The target is a CheW-like domain-containing protein from Dissulfurispira thermophila, possibly a single domain of the full protein. The site is a largely hydrophobic surface formed by a short helical stretch, several strands and the neighboring loops.

Target sequence: MFDNELQYLSILVFTVSGVKMGIDTEQIIEMLDMQTAQESSANIKKLDEIIPFGERAVSFIRPKAIRLKASEMPLIIIEDPEDILDVNIADIKPMPFIIKMLGSRAVWGAVLTDIGIILLVDFYRLKKTA

The starting design is a helical minibinder of 79 residues: DDEVEELAEALMAAMLDLGEKSKKKNKKDMKKIIKGLKKIIKKAEKELKKTKDKKSRKRLDKIRTQALIMIVWIRMEFL

Modelled complex:
């Protein structure tokens, strides 16, 4: 009996421009209001400066900044999170092959939920995107 | 089995079409690809209602899932 050893990922869920996204909470040190973020770091990037959203205008209604555990990473502006979900790693779907070739390397998987499809983002993969 | 293979081939064709047309970023082309993906999804869901074989059902669900993810990603990246 090993139900206690099932691997789960705790994801922070937010929506930007109609796209639901999730990030591993274990990557996050803290979440800051914009005023505090601007006072604590000169290196701040919006999510859409890192992950393309086509030609759509991206706006943040209630922006929050997240600080990642990896050193030398910018504070990343996201939309105010709506939930924290525990997902079974076995239920995480890989991105289709063509998307792995065409898309941002930061988007590595997906979870199908009652509220829609959540794209999983790994900010440590935020190397340059051409 | 034959229906599953046909759907797998349709999905692969949609992936190759996306690869070819992504360079021009034409929204009309992307909407056509999405329409094809929706057709694949509907057919996969229909076959899932008929099919009892565990292996075939797993393949059909994978095809359906990949098509759904492609639609979300295409809308994010191009629409």

Every structure described here, and every gain, loss or tie in binding, is a computational estimate and not a measurement. Each design makes its mutations in the best binder so far, called the working design, and is compared with it.

Problem: In the starting design, M15 on the first helix rests against the target's I98, and T65 on the third helix against the target's K93 and L112. Is predicted binding preserved in the M15N, T65S variant?

Solution: Preserved and improved, so this becomes the working design. N15 touches the target's F97 as well as I98, while S65 keeps L112. The binder's Q66 gains a hydrogen bond to the backbone of target P94, and its I69 reaches K93 and L112. Smaller side chains may let the helices settle closer, though neither mutation can be credited alone.

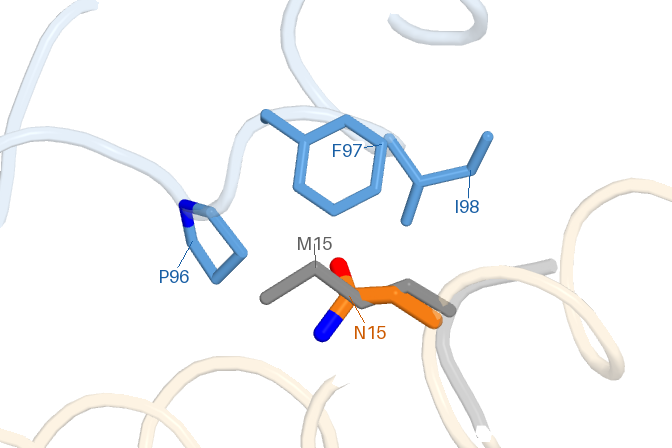
M15N beside target P96, F97 and I98, with the old side chain in gray, the new one in orange and target residues in blue. Each close-up shows one of several predicted models, with close polar atoms joined by dashes; only those that persist from model to model count as bonds in the text.

Problem: The binder's S65 touches the target's L112. True or false: with S65L, the binder is no longer predicted to bind as well as the working design.

Solution: True, it binds far less well in the model. L65 still meets L112, and binder M70 gains target I99. However, binder Q66 loses its hydrogen bond to P94 and its contact with P96, and binder I69 loses L112. Leucine is probably too bulky here and displaces its neighbors.

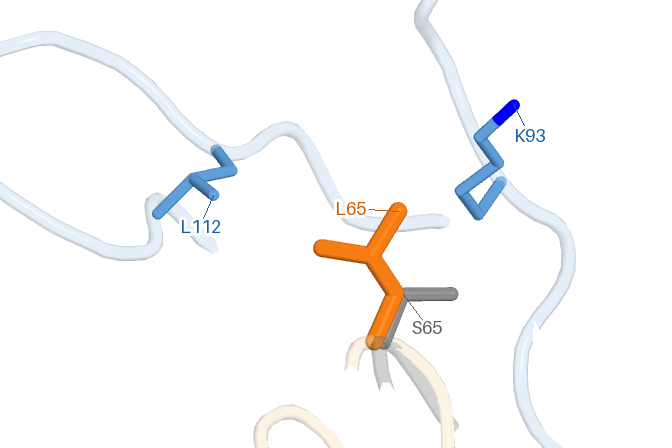
S65L with target K93 and L112.

Problem: The binder's N15 lies against the target's F97 and I98. Is the N15Y variant predicted to bind more strongly?

Solution: No, it appears to bind far more weakly, and it cannot be placed reliably on the target. A large, rigid ring may not fit where asparagine or a flexible methionine does.

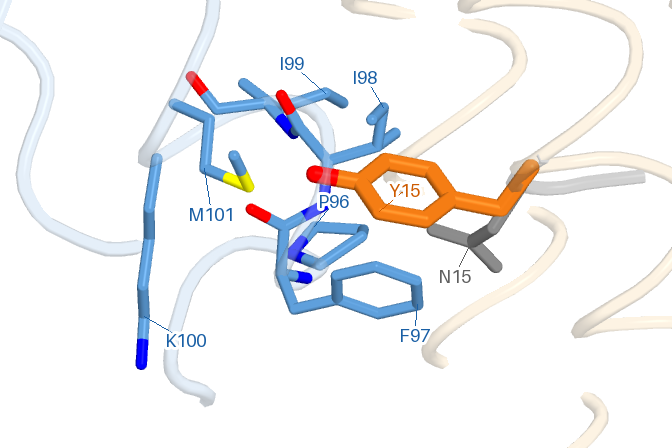
N15Y, laid onto the earlier design's pose, with target P96, F97, I98, I99, K100 and M101.

Problem: The binder's I69 sits among the target's K93, M95, P96, A110 and L112, while L79, at the binder's tail, only grazes target R56. Tell me whether I69G with L79F leaves predicted binding better or worse.

Solution: Much worse, with no dependable binding arrangement. Glycine removes a central hydrophobic side chain and tends to weaken helices, making I69G the likelier cause, although the two mutations are not separated here.

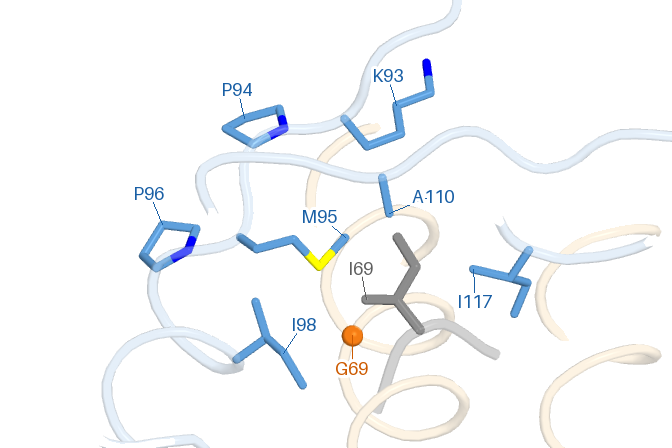
I69G with target K93, P94, M95, P96, I98, A110 and I117.

Problem: The binder's V72, on the third helix, contacts the target's strand residues I117 and L119. What consequence does V72M have for predicted binding?

Solution: It becomes much weaker. M72 keeps L119 but trades I117 for V19. Binder M76 gains target I51, and the backbone of binder L79 forms a hydrogen bond with target R56. The contacts alone do not explain so large a drop, though compact valine may fit the strands better than a long chain.

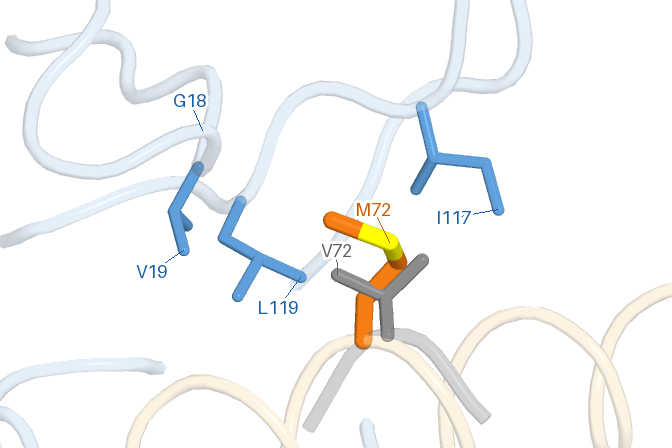
V72M with target G18, V19, I117 and L119.

Problem: Near the end of the third helix, the binder's M76 nestles against the target's V19, M21 and F53. Is predicted binding preserved in the M76H variant?

Solution: No, it is greatly reduced, and the binder's position becomes uncertain. These target residues are all nonpolar, so a rigid, polar histidine is likely a poor substitute for pliable methionine.

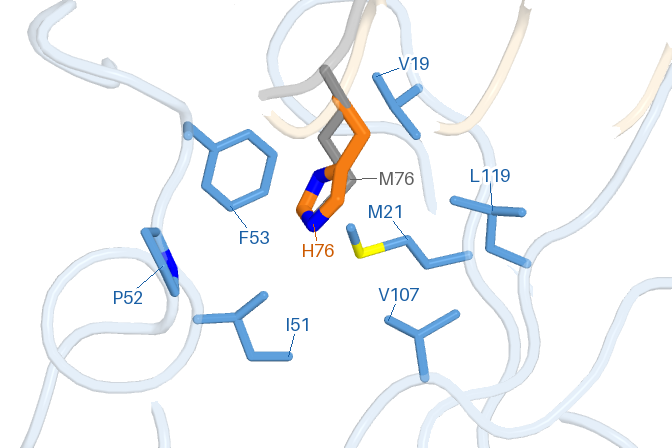
M76H with target V19, M21, I51, P52, F53, V107 and L119.

Problem: The binder's N15 contacts the target's F97 and I98. True or false: with N15D, the binder is no longer expected to bind as well as the working design.

Solution: True, predicted binding falls sharply. D15 keeps only I98, binder M12 loses target F97, and binder Q66 loses both its P94 hydrogen bond and its P96 contact. Aspartate is nearly the same shape as asparagine, so the likely trouble is a negative charge against hydrophobic side chains and backbone carbonyls.

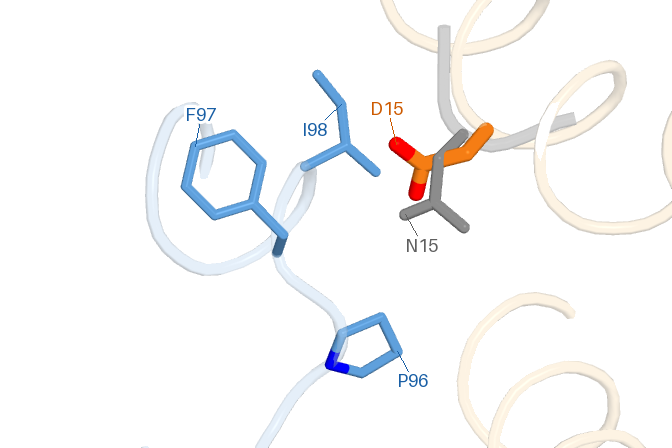
N15D with target P96, F97 and I98.

Problem: The binder's E77, at the end of the third helix, just brushes P52 and G54 in a target loop. Is the E77N variant predicted to bind more strongly?

Solution: Yes, it appears to, and E77N joins the working design. N77 only skims the loop from P52 to R56, and the firmer gains lie elsewhere. Binder K25 forms a salt bridge with target E55, binder N15 a hydrogen bond to the backbone of I98, and binder S65 a contact with K93. Removing a negative charge near E55 may let that loop sit more comfortably against the binder.

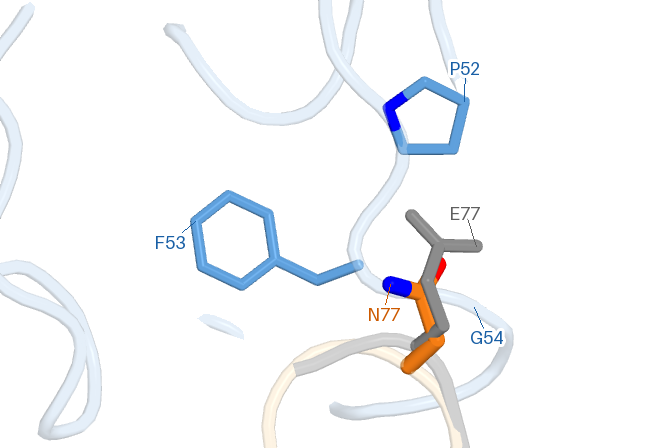
E77N with target P52, F53 and G54.

Problem: K38, on the binder's second helix, has no lasting contact with the target. Tell me whether K38Q leaves predicted binding better or worse.

Solution: Neither; binding looks about equal, and the mutation is not kept. Q38 also stays clear of the target, which probably explains why the lost charge matters so little.

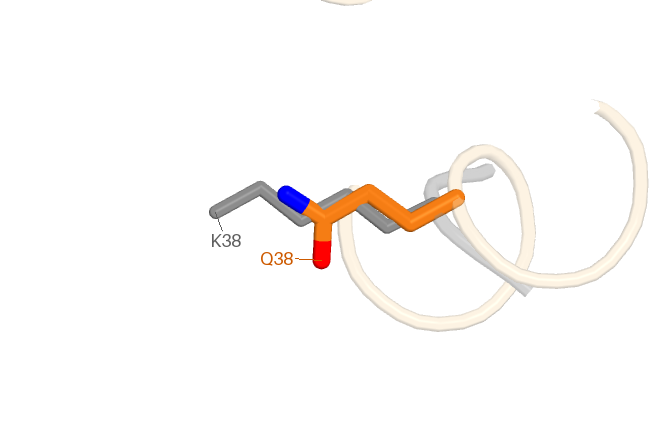
K38Q, with no target residue close enough to draw.

Problem: The binder's I69 is surrounded by the target's K93, M95, P96, A110 and L112. What consequence does I69T have for predicted binding?

Solution: It becomes far weaker, and no trustworthy complex emerges. Threonine is branched like isoleucine, but it is smaller and carries a hydroxyl. This single mutation suggests that the position needs enough nonpolar bulk to fill its hollow on the target.

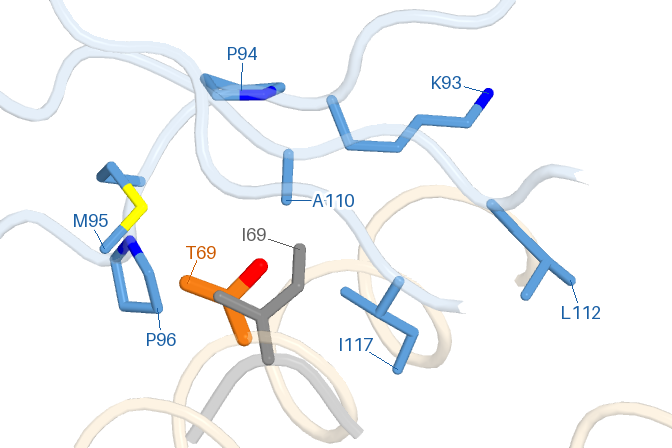
I69T with target K93, P94, M95, P96, A110, L112 and I117.

Problem: The binder's M76 contacts the target's V19, M21 and F53, and its backbone now also forms a hydrogen bond with target R56. Is predicted binding preserved in the M76R variant?

Solution: No, it is much reduced. The binder adopts a different pose, in which R76 has no persistent target contact. Arginine is long and flexible like methionine, but burying its charge is costly. Together with the histidine result, this suggests that the pocket wants a nonpolar occupant.

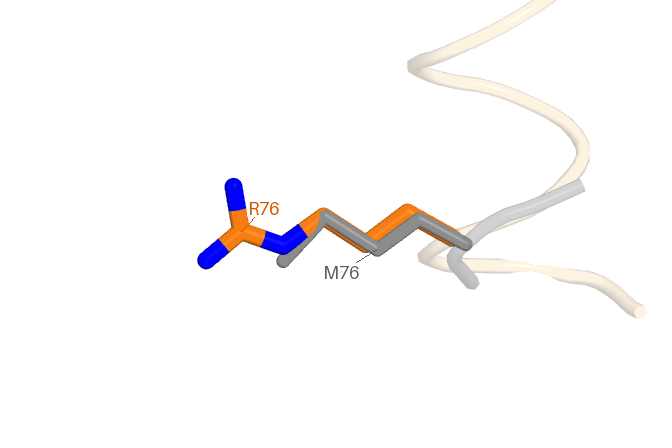
M76R, with the old binder laid onto the new pose and no target residue close enough to draw.

Problem: G19, on the binder's first helix, lightly touches the target's I98 and L102, and L68, on the third, leans on target I117. True or false: with G19L and L68F, the binder is no longer predicted to bind as well as the working design.

Solution: True, it binds less well in the model. L19 presses on I98 and L102, and F68 keeps I117. But binder N15 loses F97 and its hydrogen bond to I98, and binder L18 loses I98. The added bulk may lift the first helix, though either mutation could be responsible.

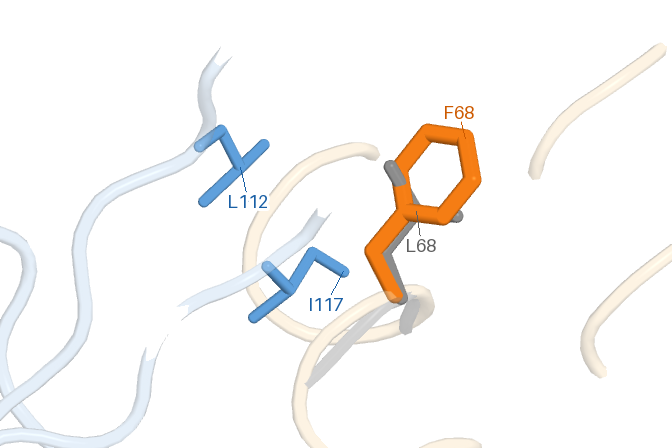
L68F with target L112 and I117.

Problem: The binder's N15 touches the target's F97 and I98 and hydrogen-bonds to the I98 backbone, while its loop residue K25 forms a salt bridge with target E55. Is the N15S, K25L variant predicted to bind more strongly?

Solution: No, it appears comparable, and the working design stays. S15 keeps only its contact with I98, L25 lies against E55 without a salt bridge, and binder L18 loses I98. Neither polar bond seems essential, and small, neutral serine appears acceptable at position 15, at least in this pairing.

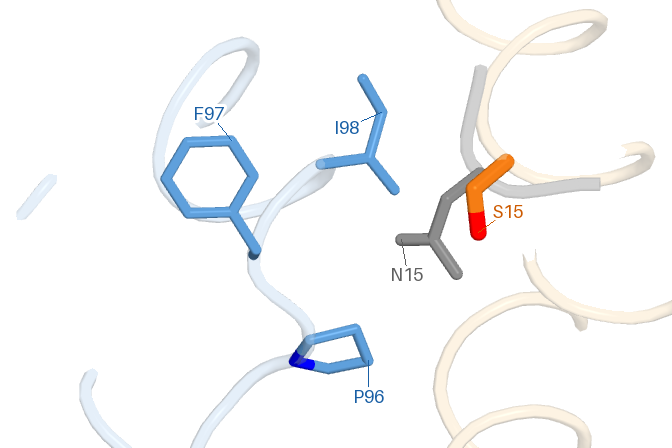
N15S with target P96, F97 and I98.

Problem: S22, on the binder's first helix, grazes the target's L102, and W73, on the third, spreads across target I99, L102 and G103. Tell me whether S22A with W73H leaves predicted binding better or worse.

Solution: Far worse. A22 rests on L102, but H73 reaches only I99. Binder N15 loses its hydrogen bond to I98, and binder I69 loses K93 and L112. The smaller, more polar ring probably cannot cover the patch as tryptophan does, although S22A may contribute.

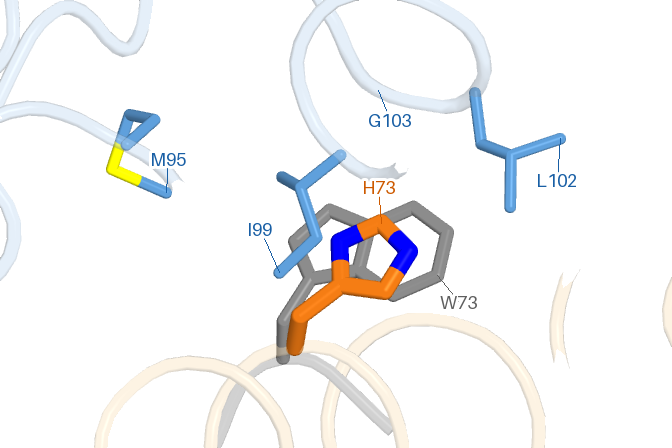
W73H with target M95, I99, L102 and G103.

Problem: The binder's K24, at the end of the first helix, makes no regular contact with the target. What consequence does K24V have for predicted binding?

Solution: Essentially none, and the mutation is not carried forward. V24 does not engage the target either, so its hydrophobic side chain seems to have nothing to add to the interface.

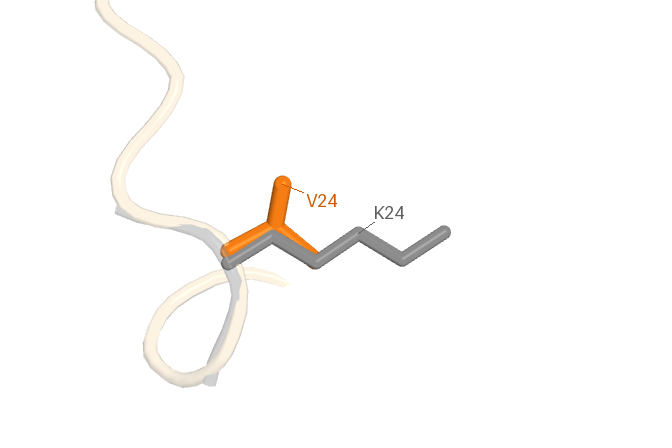
K24V, with no target residue near enough to show.

Problem: I34, on the binder's second helix, has no stable target contact, whereas W73 covers the target's I99, L102 and G103. Is predicted binding preserved in the I34V, W73H variant?

Solution: No, it is reduced. V34 stays off the target, and H73 again keeps only I99. Binder N15 loses its I98 hydrogen bond, and binder I69 loses K93. W73H never appears alone, but similar losses with different partner mutations point to the missing tryptophan.

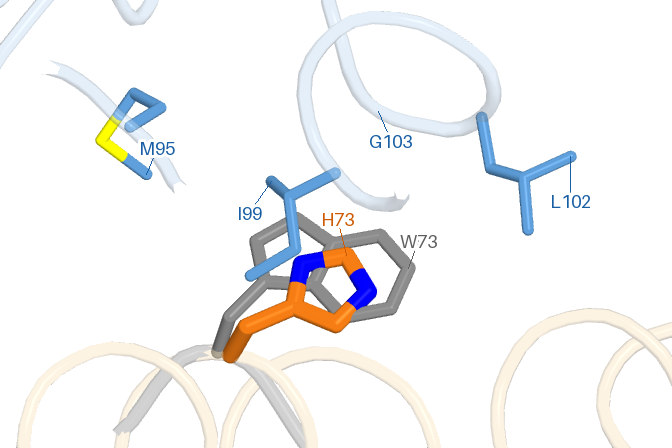
W73H, from the I34V, W73H variant, with target M95, I99, L102 and G103.

Problem: The binder's last residue, L79, makes only glancing contact with the target's R56. True or false: with L79A, the binder is no longer expected to bind as well as the working design.

Solution: False; it is predicted to bind about as well, and the working design is unchanged. A79 settles against R56 with no evident benefit. The leucine side chain apparently contributes little at this edge of the site.

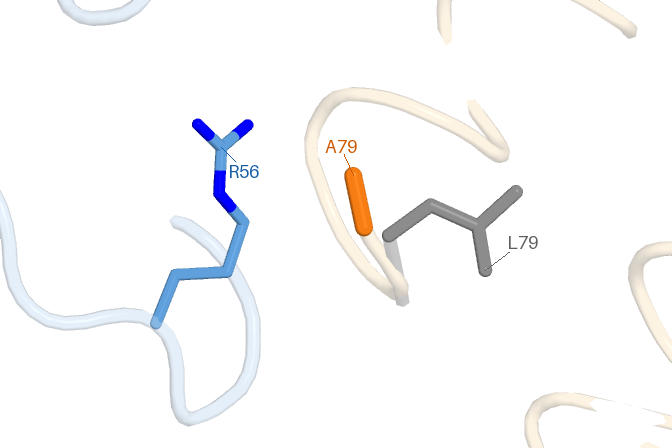
L79A with target R56.

Problem: D61, on the binder's third helix, forms a salt bridge with the target's K93, and I69 fills the space among target K93, M95, P96, A110 and L112. Is the D61W, I69A variant predicted to bind more strongly?

Solution: No, it appears to bind far more weakly, with no reliable placement on the target. Tryptophan cannot make the salt bridge, and alanine probably leaves a cavity. The effects are not separated, but the result matches those with glycine and threonine at position 69.

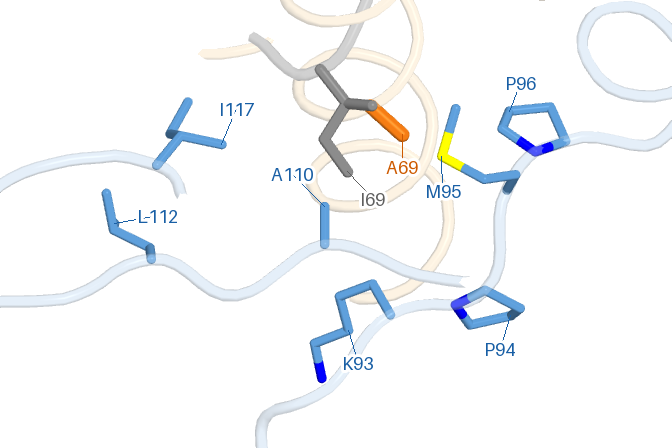
I69A with target K93, P94, M95, P96, A110, L112 and I117.

Problem: R64, on the binder's third helix, lightly brushes the target's L112, as binder L79 does target R56. Tell me whether R64S with L79F leaves predicted binding better or worse.

Solution: Worse. S64 has no consistent target contact, F79 still only skims R56, and the backbone of binder R75 loses a hydrogen bond to R56. The larger ring may disturb the binder's tail, or serine may weaken the helix, but these small contact changes do not settle the cause.

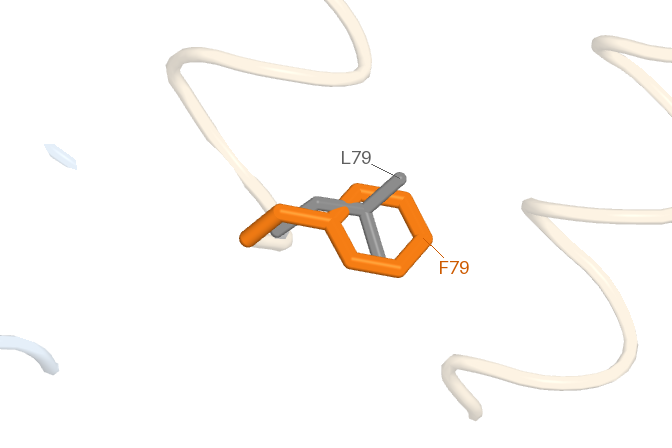
L79F, with no target residue close enough to draw.

The best design overall carries M15N, T65S and E77N. It is predicted to bind better than the starting design, and its interface is modelled with confidence.

Final sequence: DDEVEELAEALMAANLDLGEKSKKKNKKDMKKIIKGLKKIIKKAEKELKKTKDKKSRKRLDKIRSQALIMIVWIRMNFL

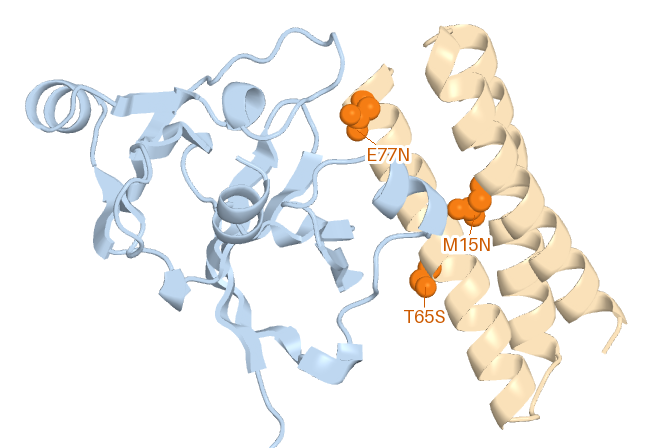
The whole final complex, with the target in pale blue, the binder in pale orange and side chains that differ from the start as orange spheres.

Against this target, the predictions favor a helix with a closely fitted hydrophobic face. On the binder, that means isoleucine at 69 against the target's M95, P96, A110 and L112, and compact valine at 72 against I117 and L119. It also means methionine at 76 against V19, M21 and F53, and probably tryptophan at 73 across I99, L102 and G103. Binder L18, L68 and M70 add nonpolar contacts around this core.

At the rim, the predictions favor modest, uncharged side chains at three binder positions: asparagine or perhaps serine at 15 beside the target's F97 and I98, serine at 65 beside L112, and asparagine at 77 near the E55 loop. Salt bridges from binder D61 to target K93 and from binder K25 to target E55 flank the interface, though the latter seems dispensable. Binder positions 24 and 38 tolerate the substitutions tried, and 79 tolerates alanine.

The computed results argue against shrinking the binder's side chains at 69 or 73, lengthening the one at 72, or placing a polar or charged group at 76. They also disfavor leucine at 65, tyrosine or aspartate at 15, and added bulk at 19 and 68 together.